Tuning a minibinder against a glycerol operon regulatory protein

The target is a glycerol operon regulatory protein from Clostridia, or possibly one domain of it. The binder is a helical minibinder of 65 residues.

Target sequence: METEVKVKSLQKAIEVLNCFTRKPNLGVTEISEQLGLYKSNVHNILNTYKAMGYLEQDPETGKYSLGIGIFDLSRALGDRFTLTKVAMPYMQELANTTNKNVYLAVPREDEVLYLDATYPADATYLMRSLLGERAKMYCTGLGKAMLSGMNSGQIEECISADMRPYTENTITDRQQLLEELQLTKVRGYAIDNMEHEFGIKCVALPIFDNRRQVVAAISVSGASVHFTDEKIVEIAELIKKYVKLIESRI

Starting binder sequence: SFDLSRLPEDVRQLVEELIERLRKRKDLGEELADKFADVVRREFGVSEETYRNILNLLKEVVRSR

Computed backbone of the complex, before any changes:
């Protein structure tokens, strides 16, 4: 039974704010066209968010971006988000042991939403973060891991209607994707075989709650040359060990 | 021209693989070269000079097809 939205103007305001989850800088016209709202309504909503500190506006371009008020909300959520707190030490051990990047994500519609990342102690990442970014499920190891743990009705809701190629390896045929998900389920781990970015492979496993529902996935990602068949199996077994520990504590 | 043999072996293997793909697939554009050079920098932490040399080499391959 679905809850009805009681305050339509608030719903519109939230939809405007959510546009910034996809693109960091947006103007009135772009949002108006995306949402089918009058420019005057969008302008009033954006300026309300600006007045409240949730958006900022570049005086040179007139475009808006997320303001510091969002950071406070995000920090408060992260402090209480049990999955992230439980997973973080295991993710860091996994990154140090494999010398590869480790990501934690949750399902959101037909996408994965990145919640956290850990890097090897000597990583050279200075300015890049995936926190809050999204990627399509069909072309990511995290997404295929999540989908493989879902029933057919859930998969139908989470598979993208339009599966464009990101690389020549991207699975863009629905039947082929379903076969990949079945293999993933039987094998117990997902492989991203350079399907999202050329030169990058990952191994991912789903994380289940105590009702055996998929609530997240964790991945080990890095340069494709470091993922031999034997290394993939080794990494999958290591992730499985940590996933079991995480599952026991959430 | 930039000498690939001077790269660490794993970096060289990736660069050579992408060059091969770019030569075979003329529908692959310059944006793939940019994305891949970013992957090399991100995953291997190569110097700015090395990153630029790899990027320029890949773009020459694209343009010479």
């Amino acid at each position: 039974m679905e809850t009805e939205v009681k305050v339509k103007s608030l719903q519109k305001a939230i939809e405007v704010l959510n546009c910034f989850t996809r693109k960091p800088n947006l103007g009135v016209t772009e949002i108006s066209e995306q949402l089918g709202l009058y420019k005057s309504n969008v302008h009033n909503i954006l300026n309300t968010y600006k007045a409240m500190g949730y958006l900022e506006q570049d005086p040179e371009t007139g475009k808006y971006s997320l303001g510091i008020g969002i950071f406070d909300l995000s920090r408060a959520l992260g402090d209480r988000f049990t999955l992230t707190k439980v997973a973080m030490p295991y993710m860091q051990e996994l990154a140090n042991t494999t010398n590869k990047n480790v990501y934690l994500a949750v399902p959101r519609e037909d996408e994965v939403l990145y919640l956290d990342a850990t890097y090897p102690a000597d990583a050279t990442y200075l300015m890049r973060s995936l926190l809050g970014e999204r990627a399509k499920m069909y072309c990511t190891g995290l997404g295929k891991a999540m989908l493989s743990g879902m029933n057919s009705g859930q998969i139908e809701e989470c598979i993208s209607a339009d599966m464009r190629p990101y690389t020549e390896n991207t699975i863009t045929d629905r039947q082929q994707l379903l076969e990949e998900l079945q293999l993933t389920k039987v094998r117990g781990y997902a492989i991203d075989n350079m399907e999202h970015e050329f030169g990058i492979k990952c191994v991912a496993l789903p994380i289940f709650d105590n009702r055996r529902q998929v609530v997240a996935a964790i991945s080990v990602s890095g340069a494709s040359v470091h993922f031999t068949d034997e290394k993939i199996v080794e990494i999958a077994e290591l992730i499985k060990k940590y996933v079991k520990l995480i599952e026991s504590r959430i | 021209s930039f000498d690939l043999s001077r790269l660490p072996e794993d970096v060289r293997q990736l660069v050579e693989e992408l060059i091969e793909r770019l030569r075979k697939r003329k529908d692959l554009g310059e944006e793939l070269a940019d994305k891949f050079a970013d992957v090399v920098r991100r995953e291997f932490g190569v110097s700015e000079e090395t990153y630029r040399n790899i990027l320029n080499l890949l773009k020459e391959v694209v343009r010479s097809r």

The site on the target includes a loop running through Glu197, Phe198, Gly199 and Ile200, with Glu168 nearby. Beside it, a strand carrying Gly222 and Ala223 leads into a helix bearing Ser224, Val225 and His226. The binder meets this surface with its first two helices and the loop between them.

All structures and outcomes here are computed predictions, unverified by experiment. Each trial makes one or two swaps in the working design, meaning the best binder so far, and is compared with it.

When Glu17→Ala/Leu18→Ile is introduced into the starting design, predicted binding declines. Both original residues sit on the first helix and rest against the target's Phe198, and the variant has no reliable placement on the target. Shortening one side chain and moving the branch point of the other may leave that ring poorly covered.

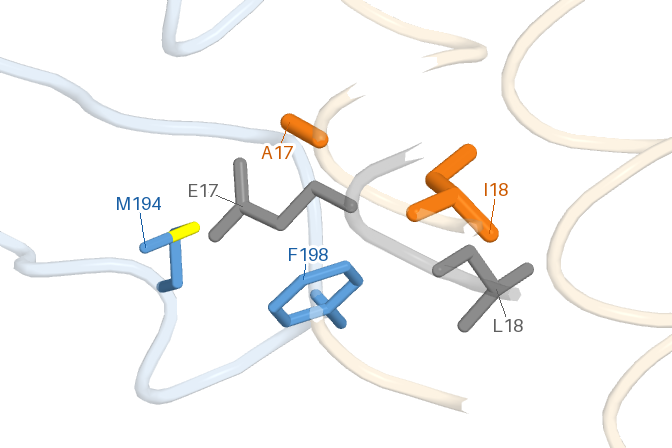
Glu17→Ala/Leu18→Ile near the target's Met194 and Phe198, with old side chains in gray, new ones in orange and target residues in blue. In every panel, a dashed line is a polar contact in that particular model; the text counts only contacts that most of the models share.

For the Glu43→Tyr/Phe44→Ile variant, modelled binding strength stays about the same. On the second helix, Tyr43 keeps the glutamate's contact with the target's Ile200 and extends to Gly222 and Ala223, while Ile44 touches Ala223 as the phenylalanine does. Elsewhere, binder Arg41 reaches target Leu126, but binder Glu17 leaves target Phe198. The changes may offset each other, and neither swap is kept.

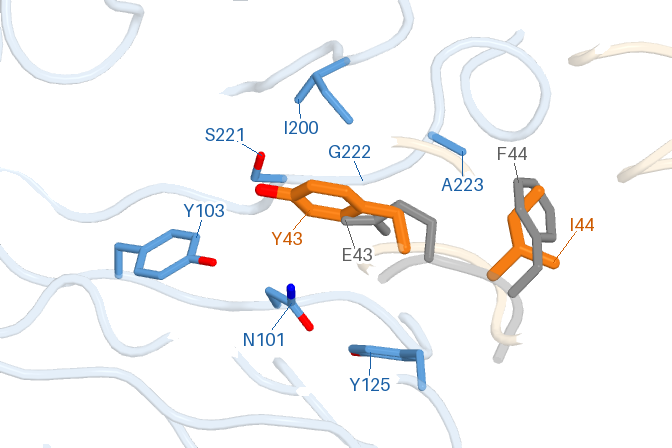
Glu43→Tyr/Phe44→Ile with target residues including Ile200, Gly222 and Ala223.

Evaluating Arg25→Lys/Arg42→Trp suggests poorer binding in the model. Arg25, in the binder's loop, forms a salt bridge with target Glu168, and Arg42, on the second helix, forms one with target Glu197. The new contacts are uncertain, but lysine has a shorter reach and tryptophan has no charge, so either pairing could suffer.

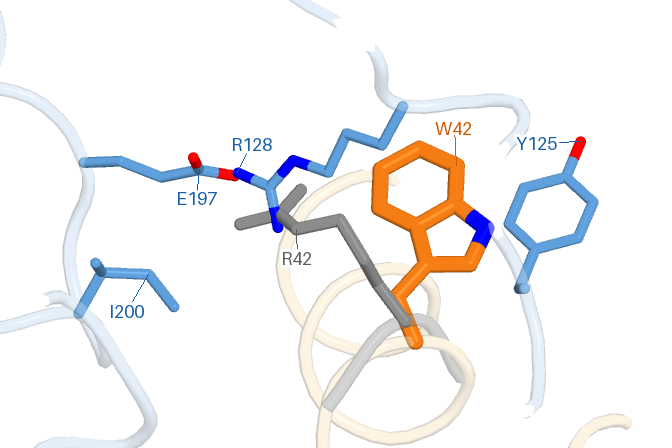
Arg42→Trp beside the target's Tyr125, Arg128, Glu197 and Ile200.

Checked in silico, Leu14→Tyr looks like a large downgrade. The leucine, on the first helix, makes a nonpolar contact with the target's Val225. With tyrosine, no dependable bound arrangement emerges, perhaps because a long, rigid ring tipped with a hydroxyl is hard to accommodate here.

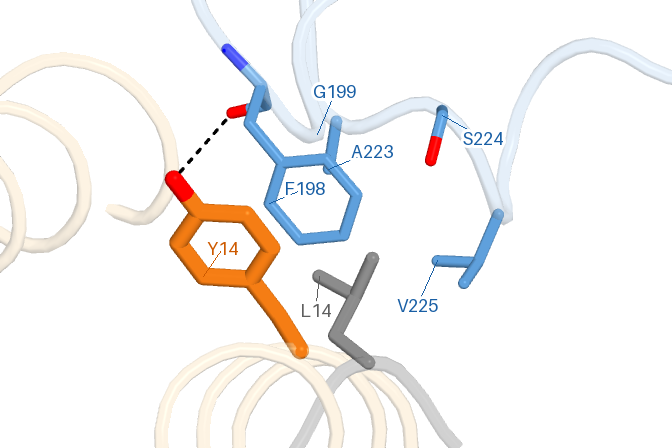
Leu14→Tyr with target residues including Gly199, Ala223 and Val225.

The Asp10→Gln variant is expected to lose affinity. Asp10, on the first helix, touches the target's Val225 and hydrogen bonds to its His226. Glutamine is longer and neutral, which could spoil that bond, although the variant's position is too uncertain to tell. The starting sequence remains the working design.

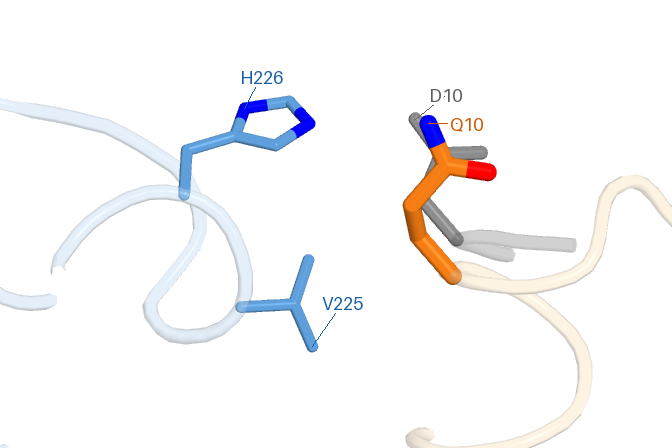
Asp10→Gln beside the target's Val225 and His226.

When Leu14→Phe/Arg21→His is introduced, predicted binding improves greatly. Where leucine touches only the target's Val225, Phe14 also reaches Gly199 and Ala223, spanning both halves of the site. Further along the first helix, His21 stays against target Phe198 but gives up the arginine's salt bridge to Glu168.

Their neighbours adjust too: binder Asp10 settles against target His226, binder Gln13 meets target Val225, and binder Glu17 trades its contact with target Phe198 for a hydrogen bond to Ser224. Fuller packing at position 14 is a plausible cause, but the credit cannot be divided. Both swaps enter the working design.

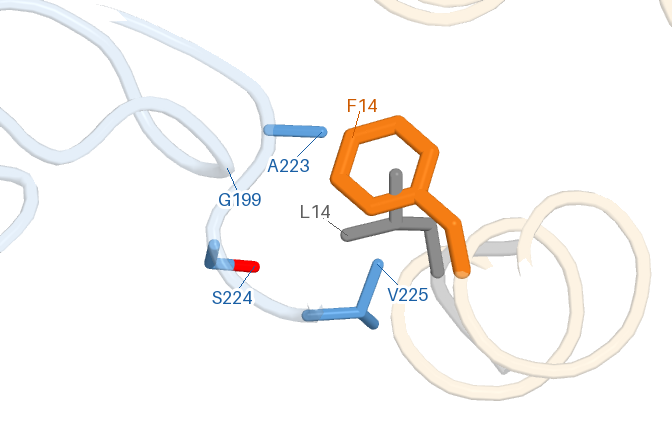
Leu14→Phe among the target's Gly199, Ala223, Ser224 and Val225.

For the Phe36→Trp/Arg41→Glu variant, computed binding strength shrinks sharply. Both positions are on the second helix. Trp36 meets the target's Phe198 just as phenylalanine does, while Arg41 only grazes target Tyr125 and Glu41 has no lasting partner. These contacts do not explain so large a loss.

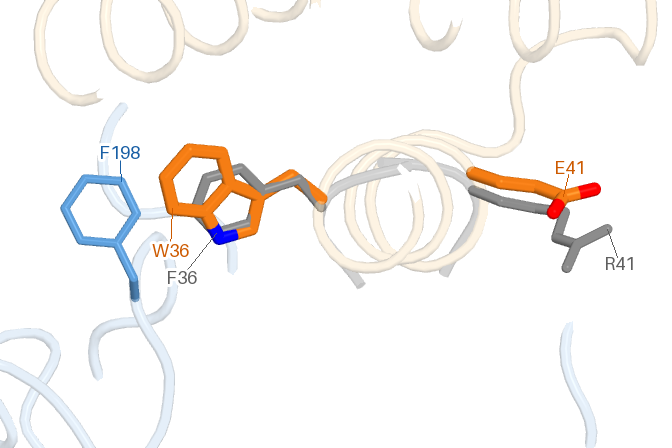
Phe36→Trp/Arg41→Glu with the target's Phe198.

Modelling Leu18→Ile/Glu43→Tyr suggests far poorer binding. In the working design, Leu18 lies against target Phe198, and Glu43 against target Ile200 and Gly222. The variant cannot be placed with any certainty. Both trials containing Ile18 have now fared badly, which casts suspicion on a side chain branched so close to the helix backbone, though neither isolates it.

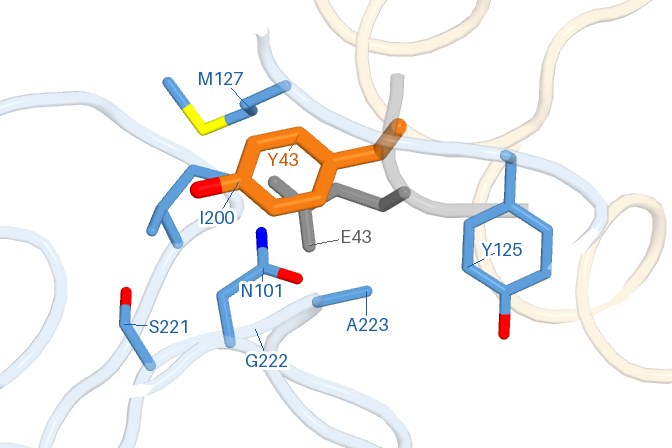
Glu43→Tyr with target residues including Asn101, Ile200, Gly222 and Ala223.

Checked computationally, Glu43→Val looks like a major step down. Valine touches the target's Gly222 and Ala223 but loses Ile200, and a new backbone hydrogen bond from binder Gly45 to target Thr124 does not make up the difference. Valine may be too short to cover Ile200, and it is also less comfortable in a helix than glutamate.

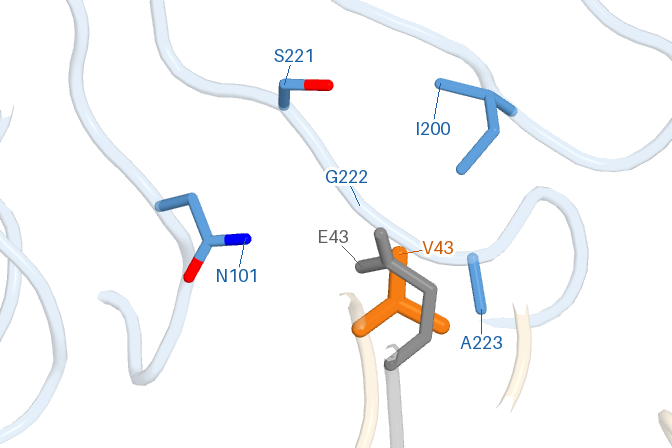
Glu43→Val near the target's Ile200, Gly222 and Ala223.

The Phe14→Tyr/Phe44→Tyr variant is predicted to lose a great deal of affinity. Binder Phe14 sits against target Gly199, Ala223 and Val225, and binder Phe44 against target Ala223 and His226. Each swap adds only a hydroxyl, yet the model no longer settles on a complex. This echoes the earlier Tyr14 result, although Tyr44 may contribute.

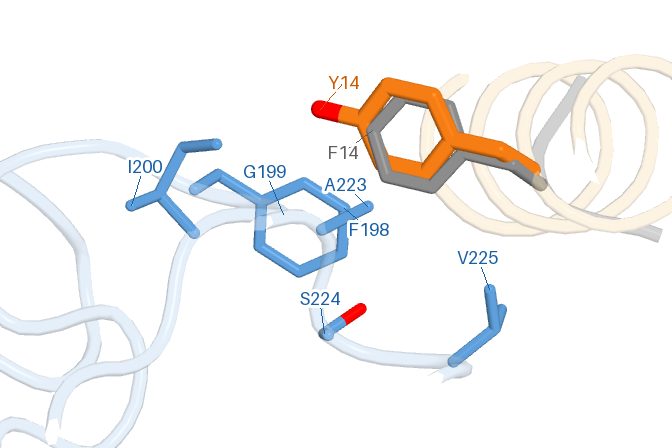
Phe14→Tyr with target residues including Gly199, Ala223 and Val225.

When Phe14→Glu/Glu17→Leu goes into the working design, modelled binding declines. Glu14 keeps the ring's partners and adds hydrogen bonds to the target's Ser224 and to the backbone of Ser224 and Val225. Leu17 leans on target Phe198 but cannot keep the glutamate's bond to Ser224. That loss, or the cost of partly burying a charge at position 14, may outweigh the new bonds.

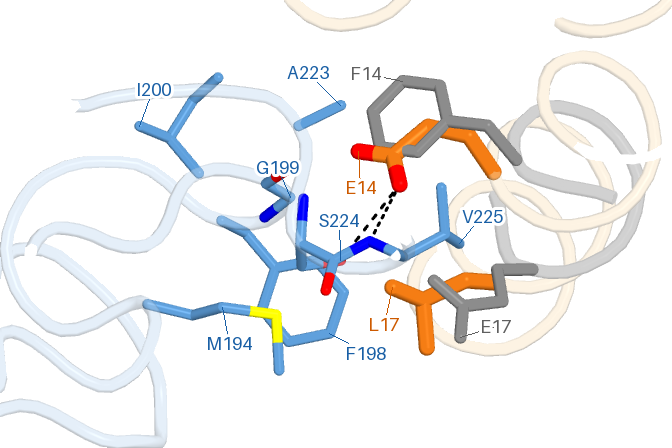
Phe14→Glu/Glu17→Leu near the target's Phe198, Ser224 and Val225.

For the Val39→Leu variant, predicted binding strength grows. Either side chain reaches from the second helix to the target's Ile200. Meanwhile, binder Glu17 regains target Phe198, and binder Arg42 loses a contact with target Met127. Leucine is longer and favors helices more than valine does, so a snugger fit or a steadier helix could be responsible. Leu39 joins the working design.

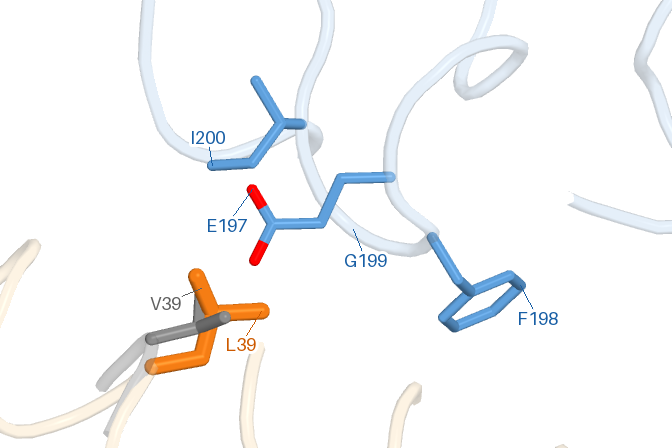
Val39→Leu beside the target's Glu197, Phe198, Gly199 and Ile200.

Evaluating Phe14→His points to much poorer predicted binding. Histidine touches the same target residues, Gly199, Ala223 and Val225. Binder Leu39 even gains target Glu197 and Gly199, and binder Arg41 gains target Tyr125, though binder Glu17 slips off target Phe198. The contacts alone do not account for the drop; the ring's polar nitrogens may be buried without partners.

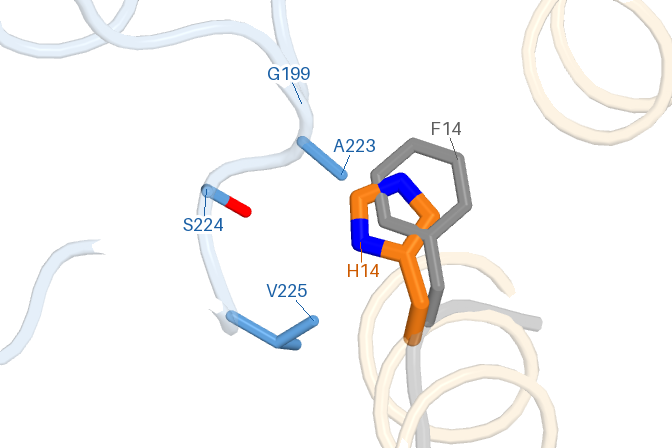
Phe14→His among the target's Gly199, Ala223, Ser224 and Val225.

In silico, Arg42→Leu/Glu43→Trp looks like a steep downgrade. Trp43 spreads beyond the target's Ile200 onto Asn101, Ser221, Gly222 and Ala223. Leu42, however, gives up the salt bridge to target Glu197 and merely brushes Tyr125 and Leu126. The lost charge pair may matter more than the added surface, or the tryptophan may crowd the site.

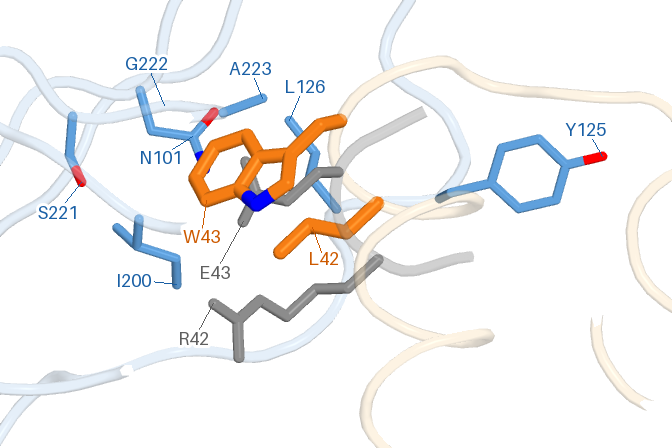
Arg42→Leu/Glu43→Trp with target residues including Asn101, Tyr125, Leu126 and Ile200.

The Asp34→Arg/Arg41→Gln variant is expected to roughly keep the working design's affinity. Position 34, on the second helix, has no consistent target partner with either residue, and Gln41 skims target Tyr125 as arginine does. Binder Glu17 loses target Phe198 at little apparent cost. Both swaps seem peripheral, and neither is carried forward.

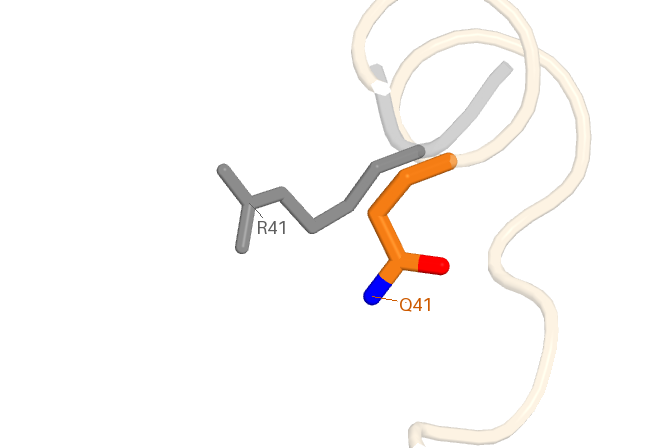
Arg41→Gln, with no target residue close enough to be drawn.

When Glu17→Asp/Glu43→Leu is introduced, computed binding holds about steady. The shorter Asp17 loses the hydrogen bond to the target's Ser224 and hardly reaches Phe198 or Val225. Leu43, unlike valine, keeps target Ile200 while also covering Gyl222's strand position and Ala223. A loss on one helix may balance a gain on the other, and the working design is unchanged.

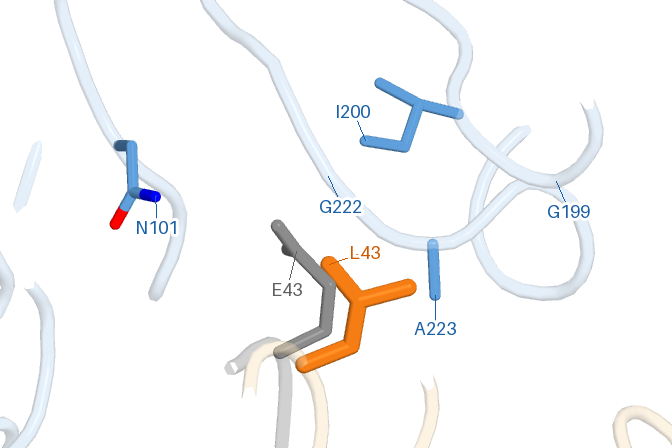
Glu43→Leu near the target's Ile200, Gly222 and Ala223.

For the Phe14→Gln/Phe36→His variant, modelled binding strength grows. Gln14 gives up the target's Gly199 and Ala223 but still touches Val225, and it hydrogen bonds to Ser224 and to the backbone of Ser224 and Val225. Backbone groups at the start of a helix often lack partners, and glutamine can supply one without glutamate's charge.

His36 keeps a ring against target Phe198, while binder Leu39 gains target Gly199 and binder Phe44 gains target Val225. Either swap could be behind the improvement, and both enter the working design.

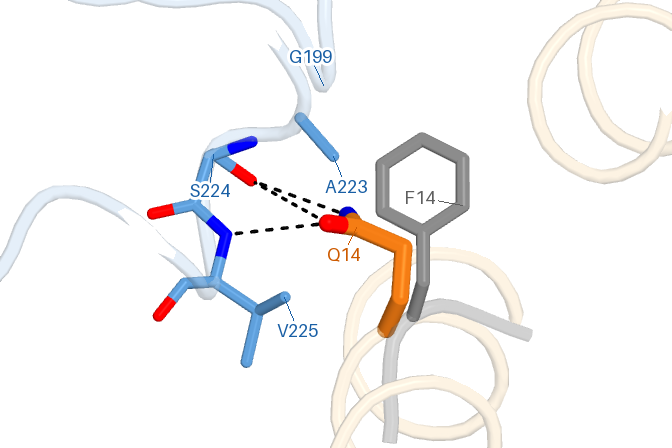
Phe14→Gln among the target's Gly199, Ala223, Ser224 and Val225.

Modelling Gln14→Met suggests essentially unchanged binding. Methionine keeps the contact with the target's Val225 but none of glutamine's hydrogen bonds, and binder Glu17 loses both target Phe198 and Ser224. Those bonds therefore seem dispensable, perhaps because a flexible nonpolar side chain is cheaper to take out of water. The working design keeps Gln14.

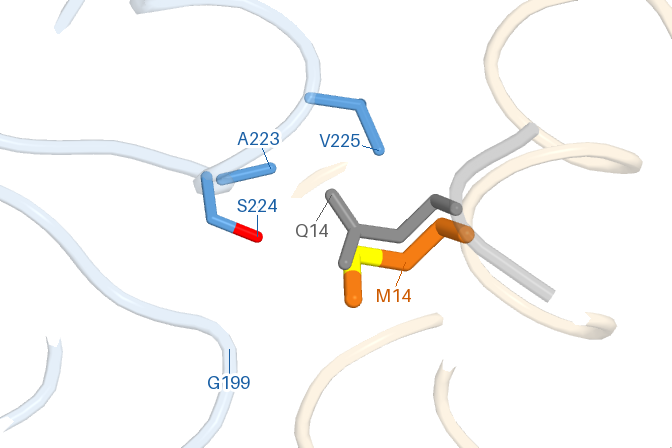
Gln14→Met beside the target's Gly199, Ala223, Ser224 and Val225.

The best design overall carries Leu14→Gln/Arg21→His/Phe36→His/Val39→Leu and is predicted to bind far better than the start, with a confidently modelled interface.

Final binder sequence: SFDLSRLPEDVRQQVEELIEHLRKRKDLGEELADKHADLVRREFGVSEETYRNILNLLKEVVRSR

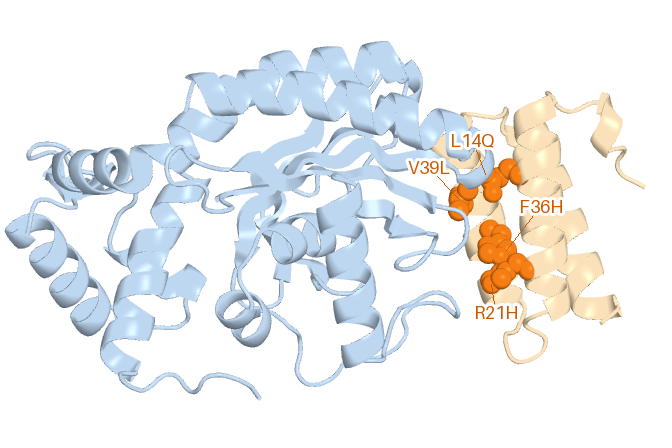
The whole final complex, with the target in pale blue, the binder in pale orange and side chains that differ from the start as orange spheres.

The predictions favor a binder that surrounds the target's Phe198 and pairs with the acidic residues nearby. The binder's Glu17, Leu18, His21 and His36 gather around that ring. Binder Arg25 and His21 engage target Glu168, while binder Arg42 bridges to target Glu197. Variants that replace these arginines, or carry Ile18 or Trp36, all fare worse, though always as paired swaps.

At the target's Ser224, Val225 and His226, the model prefers aspartate to glutamine at binder position 10, and a flexible, uncharged glutamine or methionine does well at position 14. Phenylalanine also serves at 14. Tyrosine and histidine are best avoided there, and glutamate is doubtful.

Across the target's Ile200, Gly222 and Ala223, the predictions favor leucine over valine at binder position 39, with the nonpolar Phe44 on the same helix. Binder position 43 appears to need enough length to reach target Ile200, as glutamate and leucine do. Avoid valine there, and do not count on a bulky tryptophan to make up for a lost salt bridge next door.